Biochemist: A lone phenylalanine, in a loop dotted with acidic residues, is the only aromatic side chain at this site on a CbrC family protein from Deinococcus. The target reads: MTDPLPDFRYYADPYGDRTIIEEDITCRVCGAQRAWKYDGVLYAADELDAICPWCVANGHAAEKFDGCFQDVMFPEAASEESVLWVLMRTPSVASWNPFEWPEHCGECCRYIGDLRNHRHPGYIESASVQTDLFEISRKTGLTRDEVLSWADTGSIYLRLFQCVQCGTYRVILDLD

The starting design, a 68-residue minibinder, reads: MVYKFRYARVEVEVYEDEDGRIYVMLYDLNTGDFREVEMPSPKAKNYSSLRALVISRYVKRYLFENRR

Here is the predicted structure of the unmutated complex.
Amino acid sequence: MTDPLPDFRYYADPYGDRTIIEEDITCRVCGAQRAWKYDGVLYAADELDAICPWCVANGHAAEKFDGCFQDVMFPEAASEESVLWVLMRTPSVASWNPFEWPEHCGECCRYIGDLRNHRHPGYIESASVQTDLFEISRKTGLTRDEVLSWADTGSIYLRLFQCVQCGTYRVILDLD
Amino acid sequence: MVYKFRYARVEVEVYEDEDGRIYVMLYDLNTGDFREVEMPSPKAKNYSSLRALVISRYVKRYLFENRR
Repeated sequence: MTDPLPDFRYYADPYGDRTIIEEDITCRVCGAQRAWKYDGVLYAADELDAICPWCVANGHAAEKFDGCFQDVMFPEAASEESVLWVLMRTPSVASWNPFEWPEHCGECCRYIGDLRNHRHPGYIESASVQTDLFEISRKTGLTRDEVLSWADTGSIYLRLFQCVQCGTYRVILDLD
Repeated sequence: MVYKFRYARVEVEVYEDEDGRIYVMLYDLNTGDFREVEMPSPKAKNYSSLRALVISRYVKRYLFENRR
């Protein structure tokens, strides 16, 4: 029986982002023959290859190699349980600088993707995203249109998240 | 119980007092700054998870706020 591909509470589509790719491996964590490979980062002492996504999802990869999947900060309001899930059981979200993983309703938000790839009005025009864009605009000195234009060209990165409890969207700026 | 490690320029000690309260102590080797913060009792099941939690919640916050 083939195990179903894992879903990740805090990462919407690591398959579409190619953080998890189709590749035949023998998983170095569980020893199983798998058709899928984790192609993201695992922050550990040893460089590792051939990790299957099931061992990402169940936390065994991070535990076995004494590592974690994220190089980010977390706000104090985020529950410890959600922080540990993001650190130990969630595919990595690559960043230029440590950013603060957004929280809402006491829980870490779910990473949706780069806003550049999620220009659908349902994301962009939501009240919460407009509020975050305004704050980014105020902090950077760029107009809202400039923030979005710079994100479209890849000059800055805007990361879209969603609260897993209420569905509120959040946008985080990732500057180089 | 006492758990010690270093991350970048920061020496870290996590310890439990007699009442079961958990504290995170940060010592900045470059500046001599010392901080102590009480944390909620962690639900981390091993030292690797505890280290990752302490680094991401407390140490990186400190380093970001004191990056000069």

Structural biologist: Every structure and binding effect here is computed by a model, and none is measured. The starting design has no reliable placement on the target.

Biochemist: Each step changes the parent sequence, the best binder so far. What do P40K and A44I do?

Structural biologist: Together they leave predicted binding about level. Both lie in a binder loop, where Lys40 only grazes the target's Glu80 and Ile44 its Leu84. Neither change is kept.

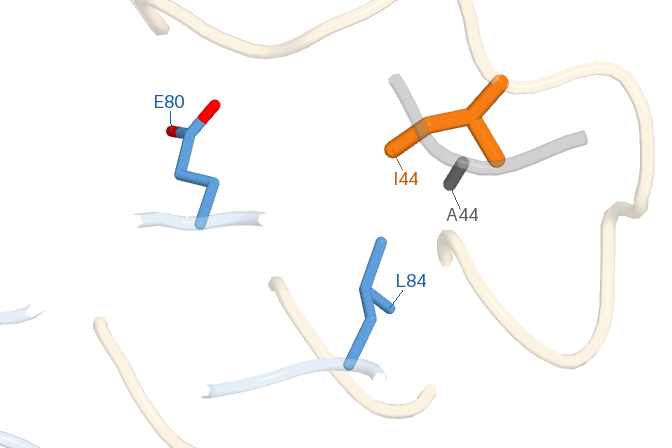
A44I near the target's Glu80 and Leu84, with the old side chain gray, the new one orange and target residues blue. In every panel, a dashed line is a polar contact in that particular model; only those that persist from model to model count as bonds in the text.

Biochemist: And S56A, in the binder's helix?

Structural biologist: It comes out ahead in the prediction and enters the parent sequence. The binder now has a defined pose, with Ala56 resting against the target's Phe74 and Leu87. A methyl group probably suits these greasy neighbors better than a hydroxyl, which needs a hydrogen-bond partner when buried.

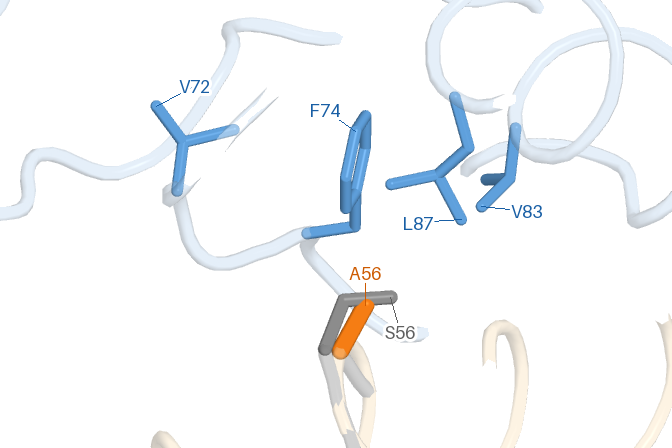
S56A with the target's Val72, Phe74, Val83 and Leu87.

Biochemist: What about L53A with F64W, on the same helix?

Structural biologist: The pair is predicted to diminish binding. In the parent sequence, Leu53 lies against the target's Glu80 and Val83, and Phe64 against its Met73; the variant has no dependable pose. Alanine may leave a gap, or tryptophan may be too bulky, but the effects can't be separated.

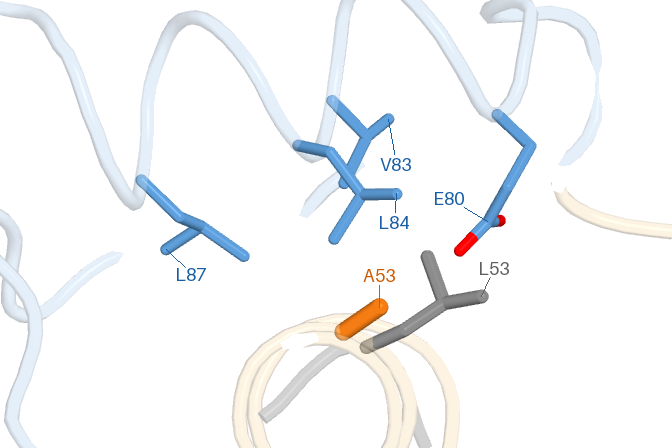
L53A with the target's Glu80, Val83, Leu84 and Leu87.

Biochemist: How does F34E fare?

Structural biologist: It makes no real difference in the prediction and is dropped. Position 34 is on a binder strand, and neither side chain makes lasting contact with the target.

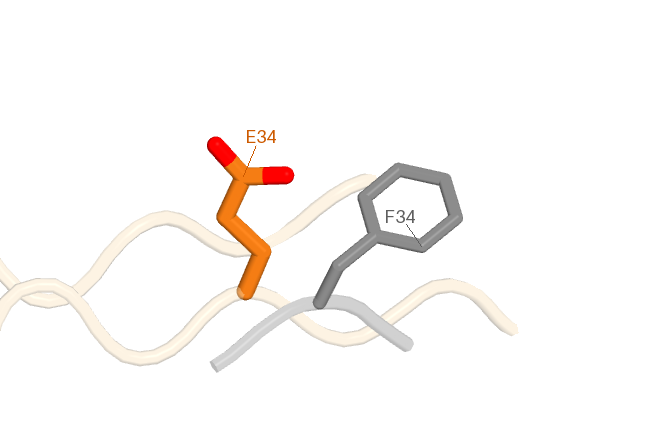
F34E, with no target residue close enough to draw.

Biochemist: What happens with L53K?

Structural biologist: It comes out far behind in the prediction. Leucine's fit against the target's Glu80 and Val83 gives way to an uncertain pose. Lysine might seem a partner for the glutamate, but I infer that this spot needs nonpolar packing and tolerates a charge poorly.

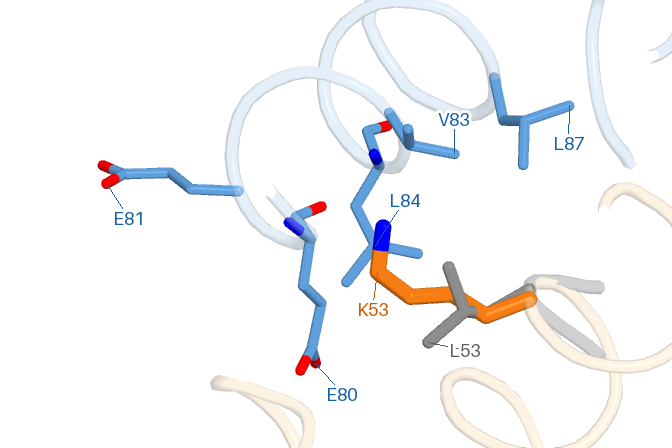
L53K laid onto the earlier pose, with the target's Glu80, Glu81, Val83, Leu84 and Leu87.

Biochemist: And K60M, further along the helix?

Structural biologist: That change is predicted to diminish binding. The binder's Lys60 leans on the target's Asp71 and forms a salt bridge with it, whereas the methionine variant can't be placed reliably. Methionine is similarly long and flexible but neutral, so the missing charge is the likely cause.

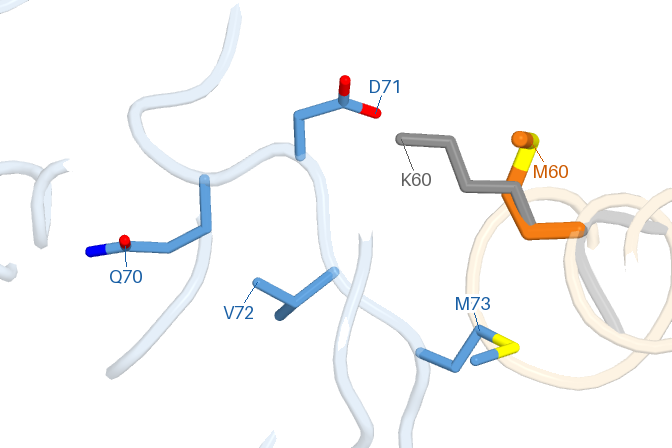
K60M laid onto the earlier pose, with the target's Gln70, Asp71, Val72 and Met73.

Biochemist: What does A56M do?

Structural biologist: In the prediction it falls far behind. Alanine nestles against the target's Phe74 and Leu87, while methionine leaves the pose unresolved. Taken with the serine result, this suggests a space that needs something both nonpolar and small.

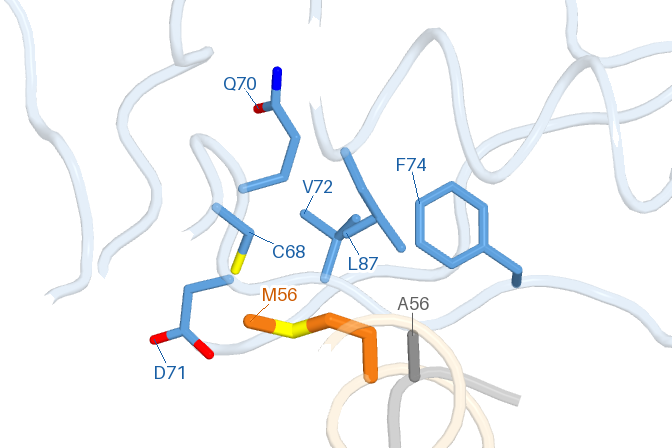
A56M with the target's Cys68, Gln70, Asp71, Val72, Phe74 and Leu87.

Biochemist: And A52H, one helical turn earlier?

Structural biologist: It is predicted to boost binding greatly, and the parent sequence takes it up. Ala52 only brushes the target's Leu87 and Met88. His52 hydrogen-bonds to the target's Asp66 and fits against Gly67, Cys68 and Met88, so its polar ring seems to fill unused room while satisfying an acid. Elsewhere, the binder's Pro40 and Ser49 settle against the target's Glu76 and Leu84 respectively, and its Tyr58 gains a hydrogen bond to Glu76.

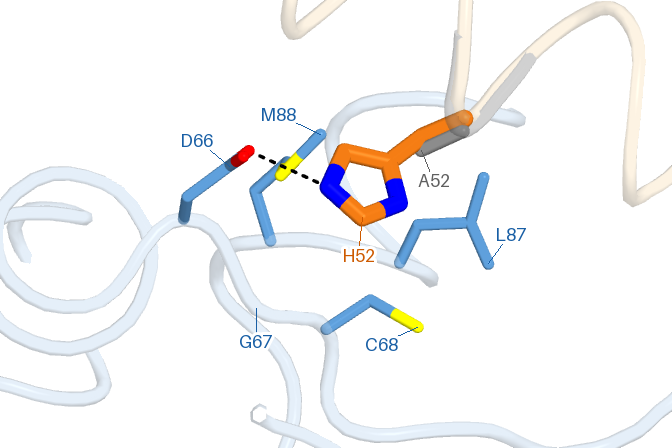
A52H with the target's Asp66, Gly67, Cys68, Leu87 and Met88.

Biochemist: How about E38L with K60Y?

Structural biologist: They come out far behind in the prediction, with no trustworthy pose. Glu38, on a binder strand, has only a glancing contact with the target's Glu76, but Lys60 holds the salt bridge to its Asp71. Tyrosine can't supply that charge, though E38L may also contribute.

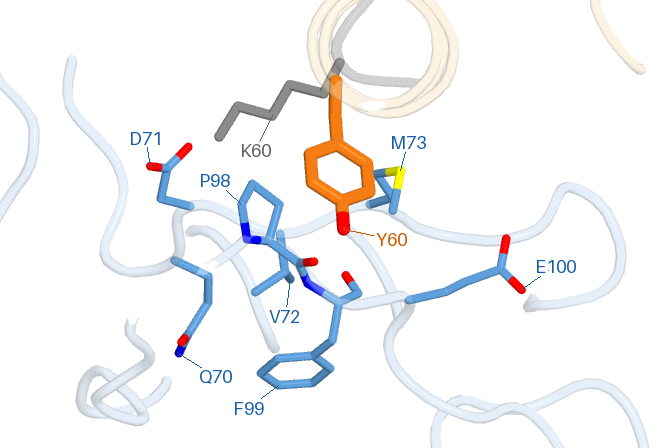
K60Y laid onto the earlier pose, with the target's Gln70 to Met73 and Pro98 to Glu100.

Biochemist: And S41Q with K60P?

Structural biologist: This pair is predicted to diminish binding sharply. The binder's loop residue Ser41 just skims the target's Glu80, and Lys60 pairs with Asp71; the variant has no settled position. Proline removes the charge and tends to disrupt helices, but glutamine's share is unknown.

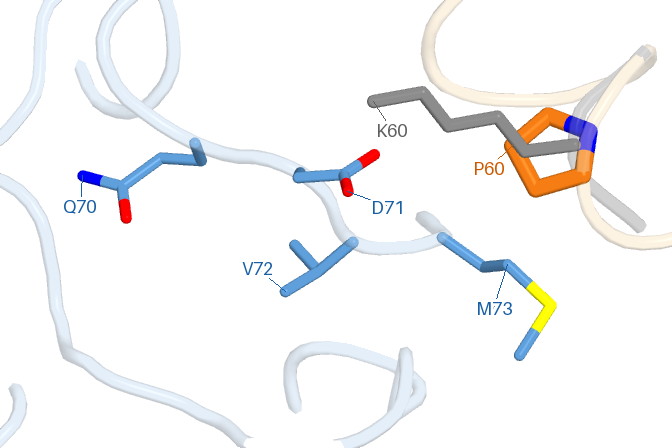
K60P laid onto the earlier pose, with the target's Gln70, Asp71, Val72 and Met73.

Biochemist: What about P40K with P42N, both in the binder's loop?

Structural biologist: The variant comes out behind in the prediction. Pro40's packing on the target's Glu76 is replaced by Lys40 grazing Glu80. Where Pro42 hardly meets Glu80, Asn42 makes a backbone hydrogen bond to it. The binder's Ser41 also bonds to Glu80, its Ala44 meets Leu84 and its His52 packs against Asp66.

Biochemist: Why don't those new contacts pay off?

Structural biologist: The binder's Lys43 and Ala44 lose their backbone hydrogen bonds to Glu80, and Ser49 leaves Leu84. Removing the prolines may loosen a loop that already fits. P40K also appears in the earlier level result, so it can't be singled out.

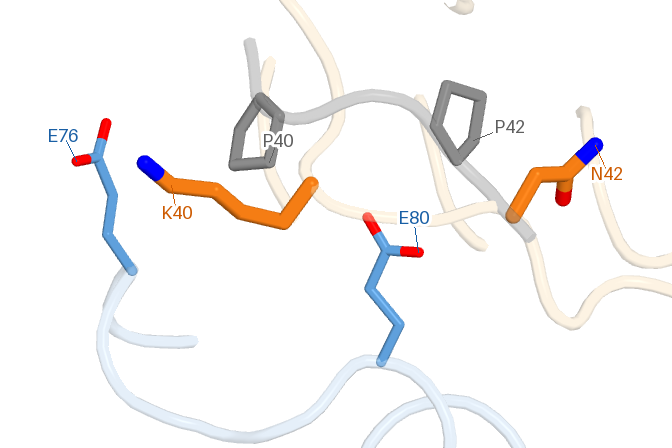
P40K and P42N with the target's Glu76 and Glu80.

Biochemist: And L53M with K60L?

Structural biologist: The prediction puts them far behind. The binder's Leu53 packing on Glu80 and Val83 and its Lys60 bridge to Asp71 give way to an undefined pose. Methionine is a mild substitute for leucine, but with the charge at 60 gone too, it can't be judged separately.

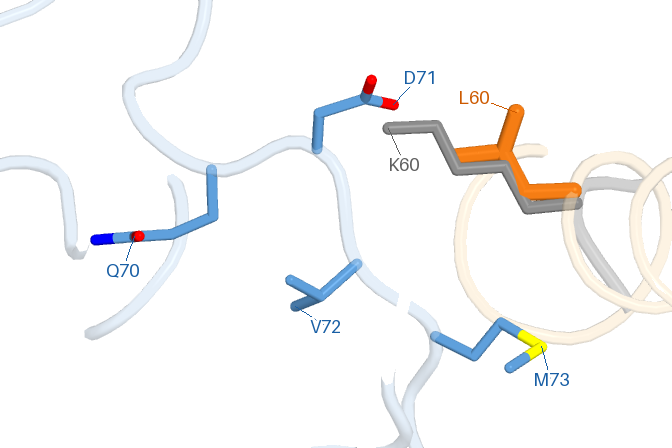
K60L laid onto the earlier pose, with the target's Gln70, Asp71, Val72 and Met73.

Biochemist: What do P40E and R57F do?

Structural biologist: A large drop in binding is predicted. Pro40 rests on the target's Glu76, while the helix residue Arg57 lies along Phe74 and Glu76 and hydrogen-bonds to the backbone of Ala78. The variant can't be positioned with confidence. Phenylalanine can't donate that bond, and glutamate may be repelled by the acidic surface; either could matter.

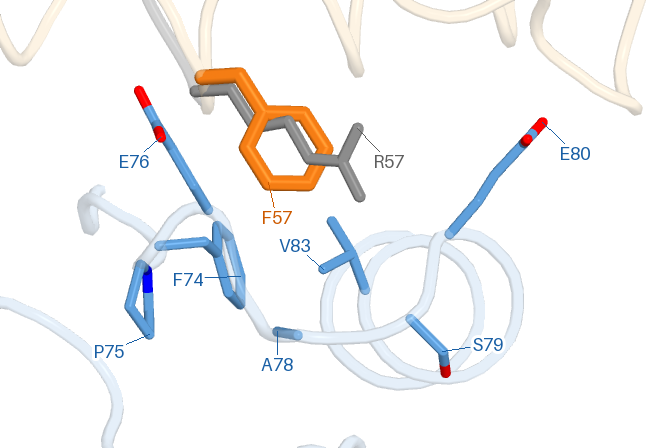
R57F with the target's Phe74, Pro75, Glu76, Ala78, Ser79, Glu80 and Val83.

Biochemist: How about R51I with L53A?

Structural biologist: They land far behind in the prediction, again without a reliable pose. In the parent helix, Arg51 forms a salt bridge with the target's Asp66, and Leu53 covers its Glu80 and Val83. Losing both a charge pair and nonpolar bulk plausibly explains it, in unknown proportions.

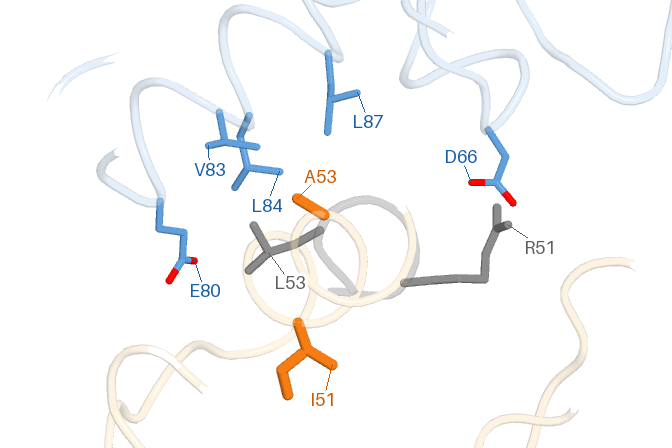
L53A and R51I laid onto the earlier pose, with the target's Asp66, Glu80, Val83, Leu84 and Leu87.

Biochemist: And S49I with L63V?

Structural biologist: These helix changes are predicted to boost binding, and both are kept. Like serine, Ile49 sits against the target's Leu84, but it offers more nonpolar surface. Position 63 has no stable target contact with either residue. The binder's Leu53 now also reaches Leu84, and its Lys60 lies against Val72 and Met73. Ile49 is the likelier contributor, though neither change appears alone.

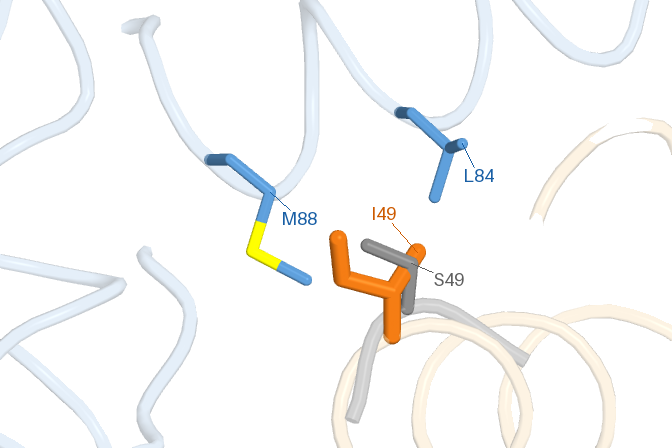
S49I with the target's Leu84 and Met88.

Biochemist: Which design is best overall?

Structural biologist: The one carrying S49I, A52H, S56A and L63V. It has a confidently modelled interface and comes out far ahead of the start in the prediction: MVYKFRYARVEVEVYEDEDGRIYVMLYDLNTGDFREVEMPSPKAKNYSILRHLVIARYVKRYVFENRR

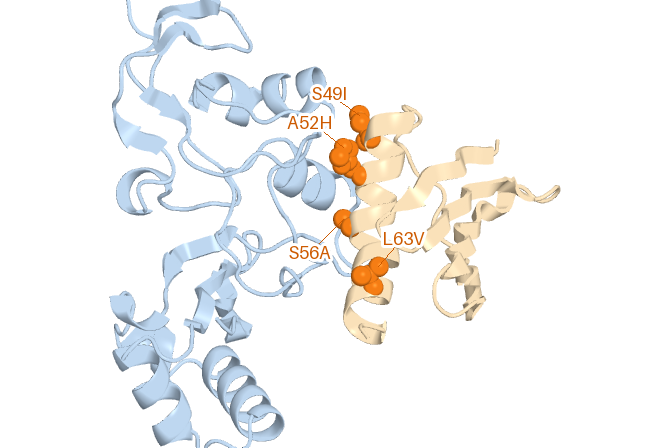
The final complex, with the target pale blue, the binder pale orange and side chains that differ from the start as orange spheres.

Biochemist: So what does this target want from a binder?

Structural biologist: The predictions favor a helix with a nonpolar middle and polar or positive edges. In the middle, they favor small Ala56 against the target's Phe74 and Leu87, Leu53 against its Val83 and Leu84, and probably Ile49 on Leu84. At the edges, the best-supported choices are His52 at the target's Asp66 and Lys60 at its Asp71.

Other contacts are modelled but not isolated by any step. The binder's Ser48 and Arg51 engage Asp66, its Arg57 the Ala78 backbone, and its Arg61 the Phe74 backbone and Glu100. Its Pro40 and Tyr58 meet Glu76, its Phe64 covers Met73 and Pro98, and its loop backbone at 43 and 44 bonds to Glu80.

The predictions argue against a bulky or polar residue at binder position 56, lysine at 53 and loss of the positive charge at 60. Less certainly, they disfavor shrinking Leu53, replacing Arg51 or Arg57 with nonpolar residues, and removing both loop prolines.